Designing an antibody against the protease Prp

An aspartate flanked by two isoleucines sits on a strand of the ribosomal-processing cysteine protease Prp, within a site that also spans neighbouring strands, loops and a helix. All structures and outcomes here are computed, so they are plausible but untested.

The target: MTSAKLTSKRDEQGKITYALDIKEHADESHVCFAISTLVHTVSDMVERLESSIDINPGDVVISFTSHPDNVNEMIYARIIYTFACKMLTILEEGYPKNIKVIMP

The starting antibody Fv: VH: QVHLQQSGAELLRPGTSVKMSCKASGYTYTHDKMGWTKQRPGHGLEWIGDILPVLDKVNYNEKFKGKATLTADKSSSTAYMQFSSLTSEDSAIYYCARELLLTKKFPGEVYWGQGTSVTVSS VL: DIILTQDELSNPVTSGESVSISCRSSKSLVDMFRHNKLNWFLQRPGQSPQLLIYLVSRRASGVSDRFSGSGSGTDFTLEISRVKAEDVGVYYCQQDYDRPYTFGGGTKLEIK

In silico complex, binder last:
């Protein structure tokens, strides 16, 4: 069963760090393909931000930070994160035995 | 430019522990990963683990779990590695490194500290 | 654990010649992005390791174009053209495909 954890955290300077932490690959091919596509897309989009893209078999961690001084960067990062949350939630609804989404 | 300064050489007795440091100076990146590597003569290079301080995420080589403890202090840009229950097998040079970052801003930039020599004498 | 195997060079190299250093992996290093996660480091005598090549063939910042890398999957090569005295040291391949990240045993380059 795939576990997808999504977090956001604001620091004292107003920077917001978002993270996608995806563990275990699903046995279900639709879930596997959808997650692979999401990871690819998010990774490509966050390269222009302060980010880390850490890809290992069965352990994917993507984190990225927006700065409060750059409104476009703030909007850009939030849209990526919101899209990822929505896509993963929709996937969980369709495949509740194969993926669990965690948003603390 | 990024510079990694490691703590000085250590001479220690078996059964004790050591905590060594790695301080980053110059420009640092919020998402820097700090790795630790052991080098003994005749044994090459062994990756111990890494830490991503922004997420408080640590990964260990299984061989060093329970032996090594990786921590970081974001406010001082300092990473730490503690070794416990020292034996002569722990005598080595220990390097910290900012691990490879695949970003358009700093493509192909990896920085290594100068190494900390640890000698465990019987 | 992924094992990286490097062959030894049989003889010191003449300055100005070219040399090839091989690295073979026990598993494919191709990740989900189709990147081959194989890097090359040089450790000069008395110094820390220095990144030369990442992702098989990309030169690190400030590295001479005399260094080039090639390969895919499990077989990789570092080529050094016009070898100079400053190239003396031990060359390590390293994989960052899967934890624990591992290094090859090293290939020592000496100049006669």
């Amino acid at each position: 069963m795939t576990s997808a954890k999504l977090t956001s955290k604001r620091d004292e300077q107003g920077k917001i760090t978002y993270a996608l932490d995806i563990k275990e690959h699903a046995d279900e091919s639709h879930v596997c393909f959808a997650i692979s596509t999401l990871v690819h897309t998010v990774s490509d989009m966050v390269e222009r931000l302060e980010s880390s893209i850490d890809i290992n078999p069965g352990d994917v961690v993507i984190s990225f930070t927006s700065h409060p001084d750059n409104v476009n960067e703030m909007i850009y990062a939030r849209i990526i994160y919101t899209f990822a949350c929505k896509m993963l939630t929709i996937l969980e609804e369709g495949y509740p035995k194969n993926i669990k989404v965690i948003m603390p | 430019q990024v510079h990694l300064q490691q703590s000085g050489a250590e001479l220690l007795r078996p059964g004790t522990s050591v905590k060594m440091s790695c301080k980053a100076s110059g420009y640092t990146y919020t998402h820097d990963k700090m790795g630790w590597t052991k080098q003994r003569p005749g044994h090459g290079l062994e990756w111990i683990g890494d830490i991503l301080p922004v997420l408080d995420k640590v990964n260990y080589n299984e061989k060093f779990k329970g032996k090594a403890t990786l921590t970081a202090d974001k406010s001082s840009s300092t990473a730490y590695m503690q070794f416990s229950s020292l034996t002569s097998e722990d005598s080595a040079i220990y390097y910290c490194a900012r691990e490879l970052l695949l970003t358009k801003k700093f493509p192909g930039e990896v920085y290594w500290g100068q190494g900390t020599s640890v000698t465990v004498s019987s | 654990d992924i094992i990286l195997t490097q062959d030894e060079l049989s003889n010191p190299v003449t300055s100005g010649e070219s040399v090839s250093i091989s690295c073979r992996s026990s598993k494919s290093l191709v990740d989900m992005f189709r990147h081959n996660k194989l890097n090359w480091f040089l450790q000069r005598p008395g110094q820390s390791p220095q990144l030369l090549i990442y992702l098989v063939s990309r030169r690190a910042s400030g590295v001479s174009d005399r260094f080039s890398g090639s390969g895919s999957g499990t077989d990789f090569t570092l080529e050094i053209s016009r070898v100079k005295a400053e190239d003396v040291g031990v060359y390590y391949c390293q994989q960052d495909y899967d934890r624990p990240y591992t290094f090859g045993g090293g290939t020592k380059l000496e100049i006669k």

Numbering is sequential along each chain. Antibody residues are marked heavy or light; all others belong to Prp. Each design modifies the working design, the best so far, and is compared with it.

1. What does light Arg99→Thr do in CDR-L3? It is predicted to destabilize the complex greatly. The arginine forms salt bridges with Asp54 and Asp59 and rests against Asn56. Threonine, short and uncharged, only grazes Asn56, suggesting that this acidic patch needs a long, positive side chain.

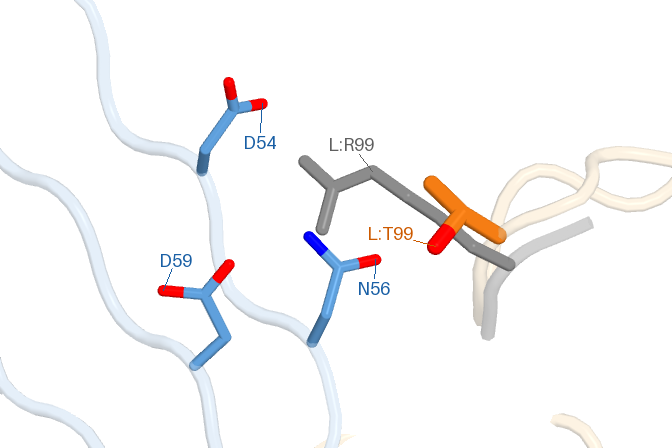
Light Arg99→Thr near Asp54, Asn56 and Asp59, with the old side chain gray, the new one orange and target residues blue. Each close-up shows one of several predicted models, with close polar atoms joined by dashes; some don't hold up in repeat predictions, and the text doesn't count them.

2. How do heavy Leu55→Lys and light Asp98→Met fare together? They are expected to hurt badly, and the antibody cannot be placed reliably. Heavy Leu55, in CDR-H2, covered Ala19 and Ser63, while light Asp98 touched Pro57. Burying a charge against those small strand residues may be costly, but either substitution could be responsible.

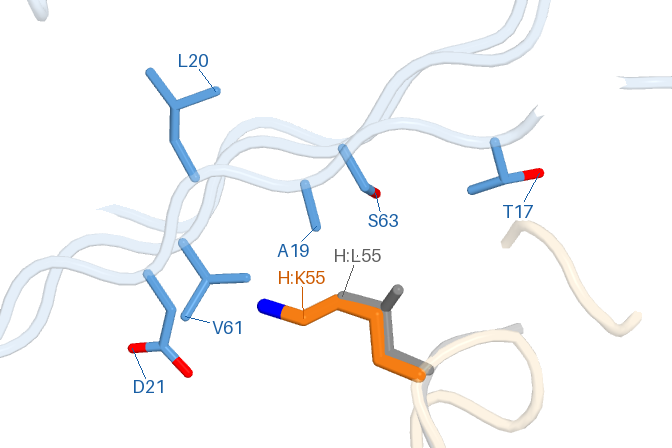
Heavy Leu55→Lys overlaid on the earlier pose, near Ala19, Asp21, Val61 and Ser63.

3. What follows from light Phe33→Gly with light Tyr97→Trp? The modelled interface deteriorates sharply. The CDR-L1 phenylalanine lay across Val39, His40 and Ser43 of the helix and Ile55 of the strand; glycine offers nothing in its place. Tryptophan still meets Pro57, so the lost ring is the likelier cause.

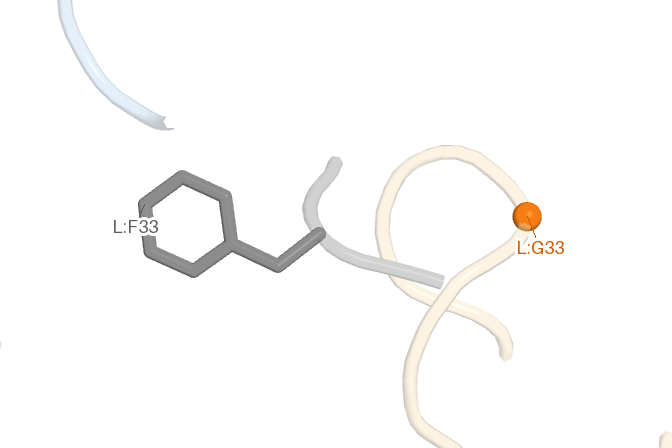
Light Phe33→Gly, the old binder overlaid on the new pose, with no target residue near enough to draw.

4. How does CDR-H3 respond to heavy Leu101→Gln? The substitution is predicted to be beneficial and enters the working design. Leucine skimmed Ser51, whereas glutamine skims Ser52 and Ile53, and heavy Leu52 now meets Ser52. An amide may suit these serines better, though such faint contacts explain little.

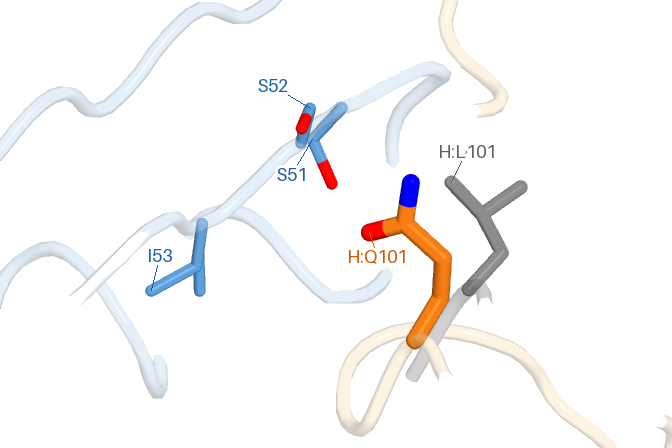
Heavy Leu101→Gln beside Ser51, Ser52 and Ile53.

5. What about heavy Pro107→Lys and heavy Glu109→Pro, further along that loop? The modelled interface improves, and both are kept. Neither original residue held a lasting contact. The new lysine hydrogen-bonds to the Ser51 backbone, the new proline stays clear of Prp, and heavy Lys105 gains a salt bridge with Asp44. A reshaped, more positive loop plausibly suits this acidic site.

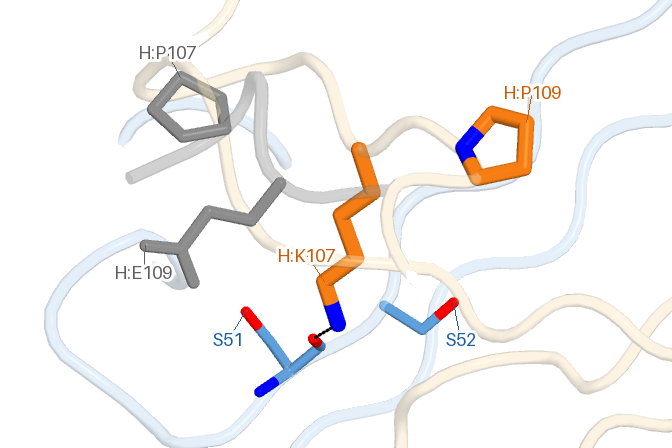
Heavy Pro107→Lys and Glu109→Pro near Ser51 and Ser52, the old binder overlaid on the new pose.

6. Does heavy Lys57→Arg matter in CDR-H2? It is predicted to be neutral and is not adopted. The salt bridge moves from Asp21 to Asp59, while the contact with Val61 and the nearby like charge of Lys23 remain. One ion pair seems simply to replace another.

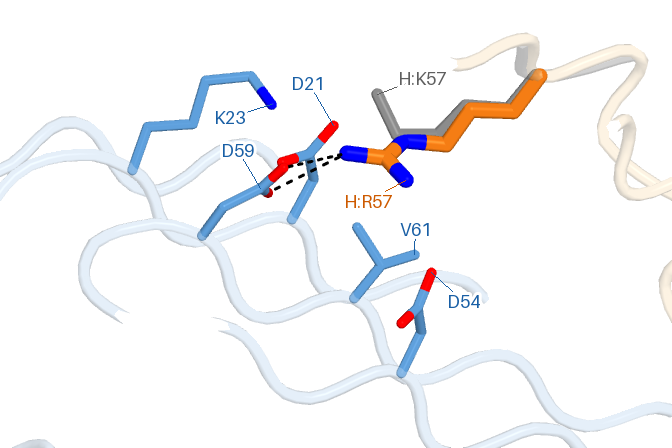
Heavy Lys57→Arg among Asp21, Lys23, Asp54, Asp59 and Val61.

7. What comes of heavy Leu102→Gly with heavy Thr103→Gly? The pair is expected to hurt. Neither CDR-H3 residue had a stable contact, and heavy Gly103 only brushes Glu47. However, heavy Lys104 leaves Glu47 and heavy Lys105 loses its salt bridge to Asp44. Consecutive glycines may make the loop too flexible to position these lysines.

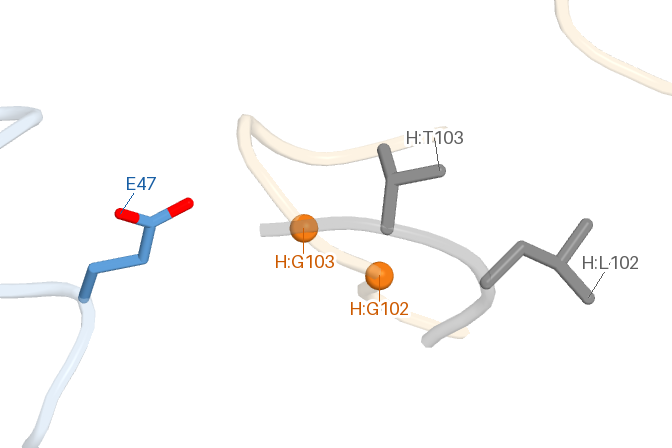
Heavy Leu102→Gly and Thr103→Gly near Glu47.

8. And heavy Thr103→Gly paired with heavy Gly108→Ile? This is predicted to be deleterious. The isoleucine, like the glycine it replaces, finds no partner, and heavy Lys107 loses its bond to Ser51. Both this design and the last remove heavy Thr103, hinting that it supports the loop's shape, although neither isolates it.

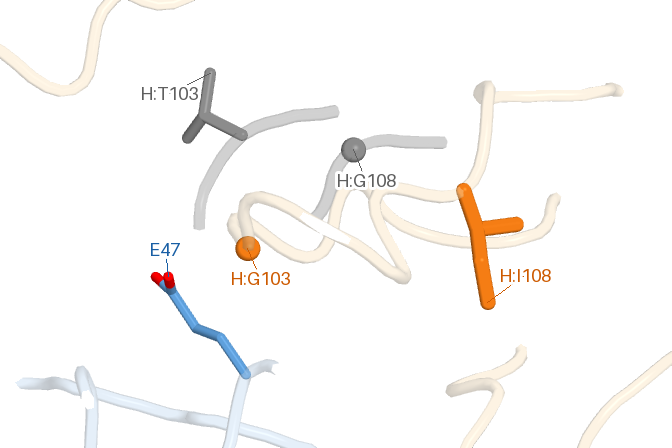
Heavy Thr103→Gly and Gly108→Ile near Glu47, the old binder overlaid on the new pose.

9. What happens with heavy Lys105→Pro and light Arg99→Ser? They are predicted to destabilize the complex severely, leaving no dependable binding arrangement. The lysine paired with Asp44 on the helix, and the arginine with Asp54 and Asp59. Neither replacement carries a charge, and design 1 suggests that losing the arginine could suffice.

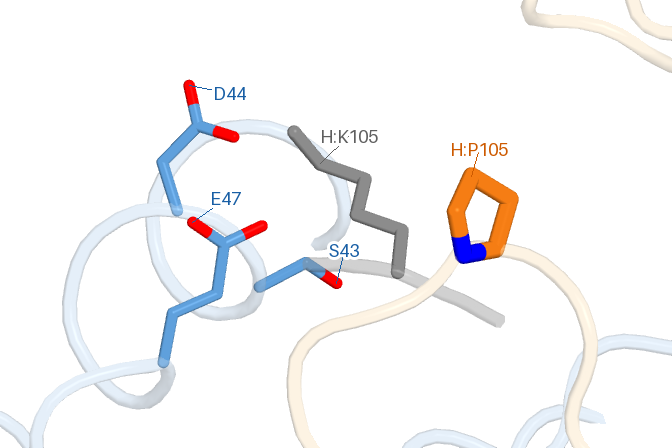
Heavy Lys105→Pro overlaid on the earlier pose, near Ser43, Asp44 and Glu47.

10. What is the effect of heavy Asn59→Gly in CDR-H2? The modelled interface deteriorates greatly. The asparagine only lightly touched Asp54 and Asp59, too little to explain the result. Hydrogen bonds from heavy Lys107 and light Met32 also disappear, so glycine may disturb how the antibody sits.

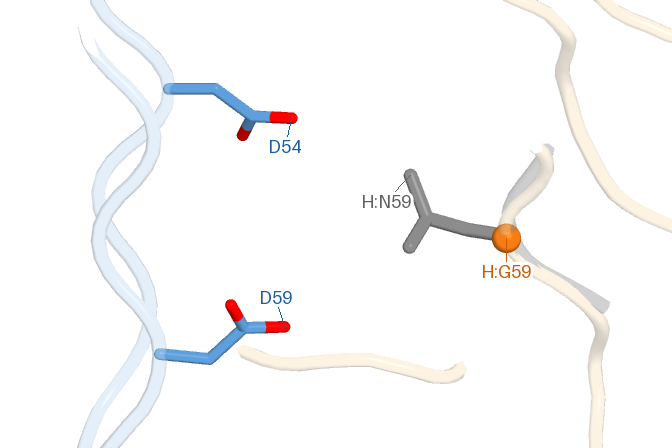
Heavy Asn59→Gly near Prp's Asp54 and Asp59.

11. How does CDR-H1 take heavy Thr30→Tyr and heavy His31→Asn? Together they are predicted to be strongly deleterious. Tyrosine adds contacts with Asp11, Lys15 and Glu50. Asparagine keeps the histidine's hydrogen bonds to Ser63 and Thr65 but loses its snug fit against them and Phe64. Either the smaller amide or the bulky tyrosine may shift the antibody, since light Phe33 also leaves Ser43 and Ile53.

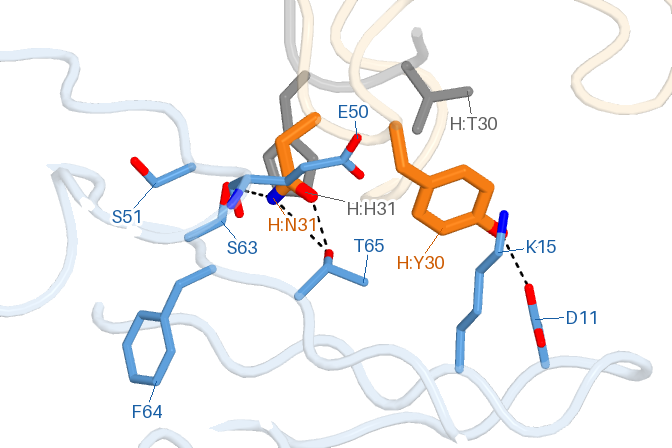
Heavy Thr30→Tyr and His31→Asn with Asp11, Lys15, Glu50, Ser63, Phe64 and Thr65.

12. Where do heavy Lys33→Phe and light Arg99→Lys lead? They are expected to hurt severely, and the antibody's position becomes uncertain. Both original residues, from CDR-H1 and CDR-L3, formed salt bridges with Asp54. Phenylalanine cannot, and lysine may not span two aspartates as arginine's broad tip does. Their effects cannot be separated.

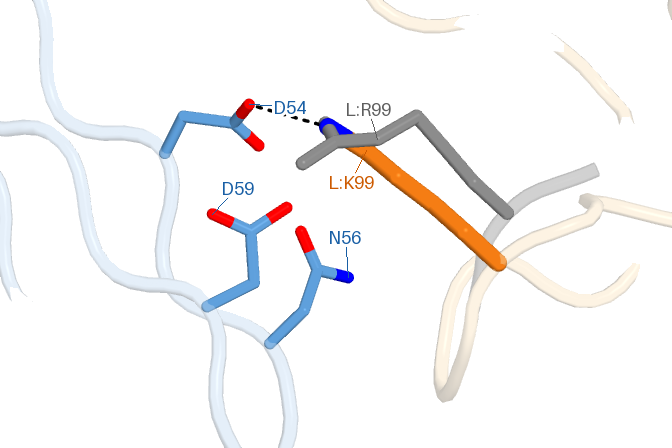
Light Arg99→Lys near Asp54, Asn56 and Asp59.

13. What do heavy Val54→Asp and heavy Lys104→Arg bring? A large destabilization is predicted, with no trustworthy placement on Prp. The CDR-H2 valine sat against Thr17, and the lysine against Glu47. Arginine preserves the charge, so a carboxylate at a formerly nonpolar contact is the more probable, though unproven, problem.

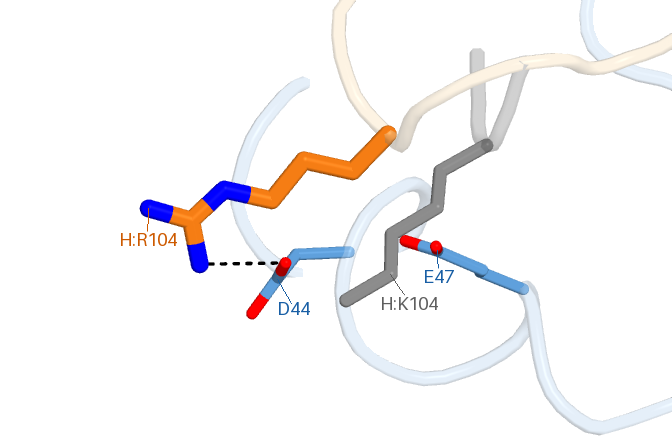
Heavy Lys104→Arg near Asp44 and Glu47.

14. How do heavy Lys105→Ile and light Asp98→Tyr compare with the working design? The modelled interface deteriorates markedly. Tyrosine keeps the contact with Pro57, but isoleucine gives up both Ser43 and the Asp44 salt bridge. This acidic stretch of helix probably prefers a positive partner, though the tyrosine may contribute.

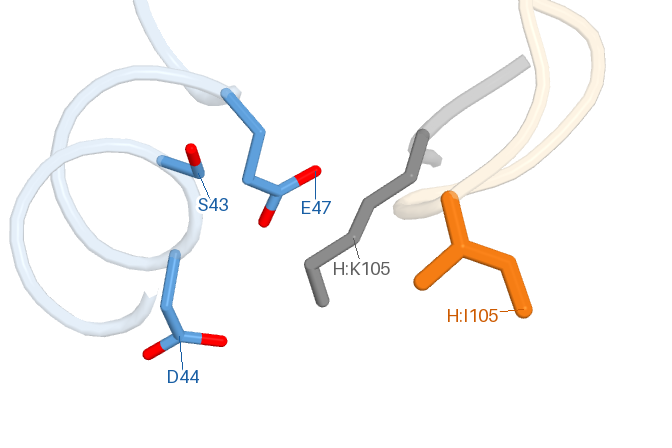
Heavy Lys105→Ile near Ser43, Asp44 and Glu47.

15. What does heavy His31→Leu do alone? It is predicted to be highly deleterious. Leucine fills the same space among Glu50, Ser51, Ser63, Phe64 and Thr65, but cannot hydrogen-bond to the hydroxyls of Ser63 and Thr65. Taken with design 11, this suggests that the position needs both histidine's bulk and its polarity.

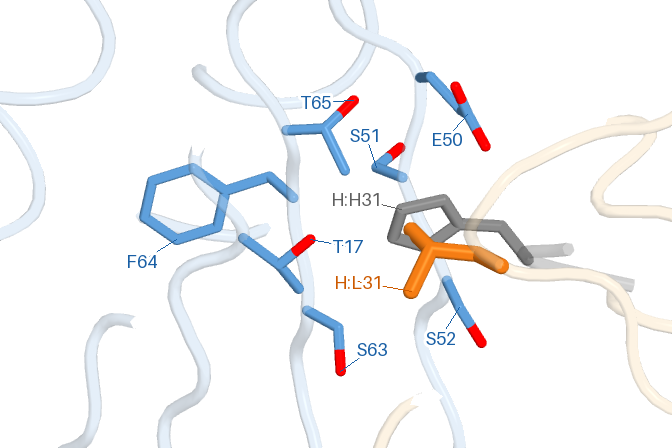
Heavy His31→Leu among Glu50, Ser51, Ser63, Phe64 and Thr65.

16. What results from heavy Leu102→Gly with heavy Val110→Ile? They are predicted to stabilize the complex, and both join the working design. Where leucine made no lasting contact, glycine forms a backbone-to-backbone hydrogen bond with Ser51; heavy residue 110 stays off the target. Heavy Thr30 gains bonds to Lys15 and Glu50, although heavy Lys105 releases Asp44. Unlike in design 7, heavy Thr103 remains, perhaps letting the loop approach without slackening.

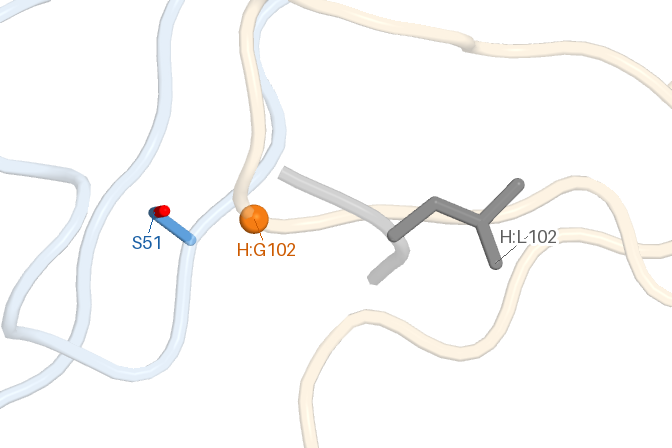
Heavy Leu102→Gly beside Ser51, the old binder overlaid on the new pose.

17. What if heavy Gly102→Leu restores the leucine while heavy Ile110 stays? This is expected to hurt considerably. The backbone bond to Ser51 vanishes, along with heavy Tyr29's contacts with Glu50 and Ser51. The glycine itself therefore matters here, probably because having no side chain lets the backbone reach the strand.

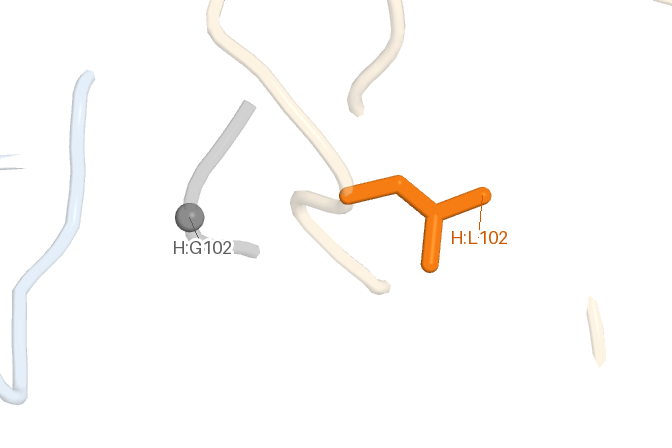
Heavy Gly102→Leu, the old binder overlaid on the new pose, with no target residue near enough to draw.

18. What does heavy Lys107→Leu change? It is predicted to destabilize the complex substantially. In the current working design, this lysine forms a salt bridge with Asp54 and hydrogen-bonds to Asn56 and the Ile55 backbone. Leucine holds none of these, implying that the charged tip is what counts.

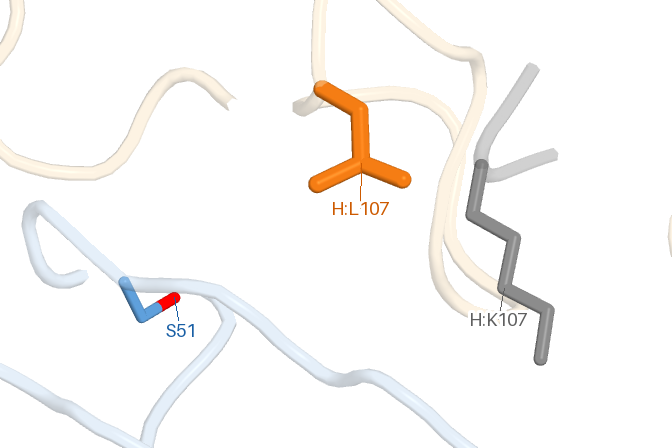
Heavy Lys107→Leu near Ser51, the old binder overlaid on the new pose.

The best overall is design 16, predicted to be far better than the start. It carries heavy Leu101→Gln, Leu102→Gly, Pro107→Lys, Glu109→Pro and Val110→Ile, all in CDR-H3.

Its sequence: VH: QVHLQQSGAELLRPGTSVKMSCKASGYTYTHDKMGWTKQRPGHGLEWIGDILPVLDKVNYNEKFKGKATLTADKSSSTAYMQFSSLTSEDSAIYYCARELQGTKKFKGPIYWGQGTSVTVSS VL: DIILTQDELSNPVTSGESVSISCRSSKSLVDMFRHNKLNWFLQRPGQSPQLLIYLVSRRASGVSDRFSGSGSGTDFTLEISRVKAEDVGVYYCQQDYDRPYTFGGGTKLEIK

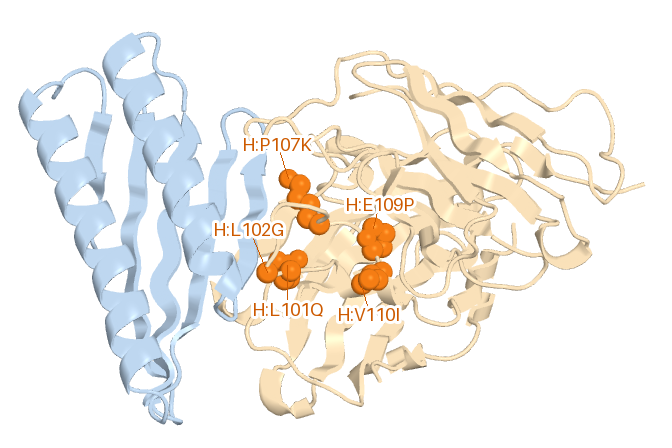
The final complex, with Prp pale blue, the antibody pale orange and the changed side chains as orange spheres.

What does Prp want from a binder? The predictions favor positive side chains around Asp54, supplied by light Arg99, heavy Lys33 and heavy Lys107, and another facing Asp44, supplied in the final model by heavy Lys104. Along Ser51 and Ser52 they favor a close, polar CDR-H3, with glutamine at heavy 101 and glycine at heavy 102 beside Thr103, which bonds to Glu47. Heavy His31 provides a hydrogen-bonding ring for Ser63 and Thr65. Nonpolar side chains appear to suit the rest: light Met32 and Phe33 between the helix and Ile55, and heavy Val54 and Leu55 over Thr17 and Ala19.

The predictions argue against removing the charges that face the aspartates, replacing heavy His31 with a nonpolar residue, or putting glycine at heavy 59. Less certainly, since these substitutions came in pairs, they also disfavor charging the nonpolar CDR-H2 contacts and placing glycine at light 33 or heavy 103.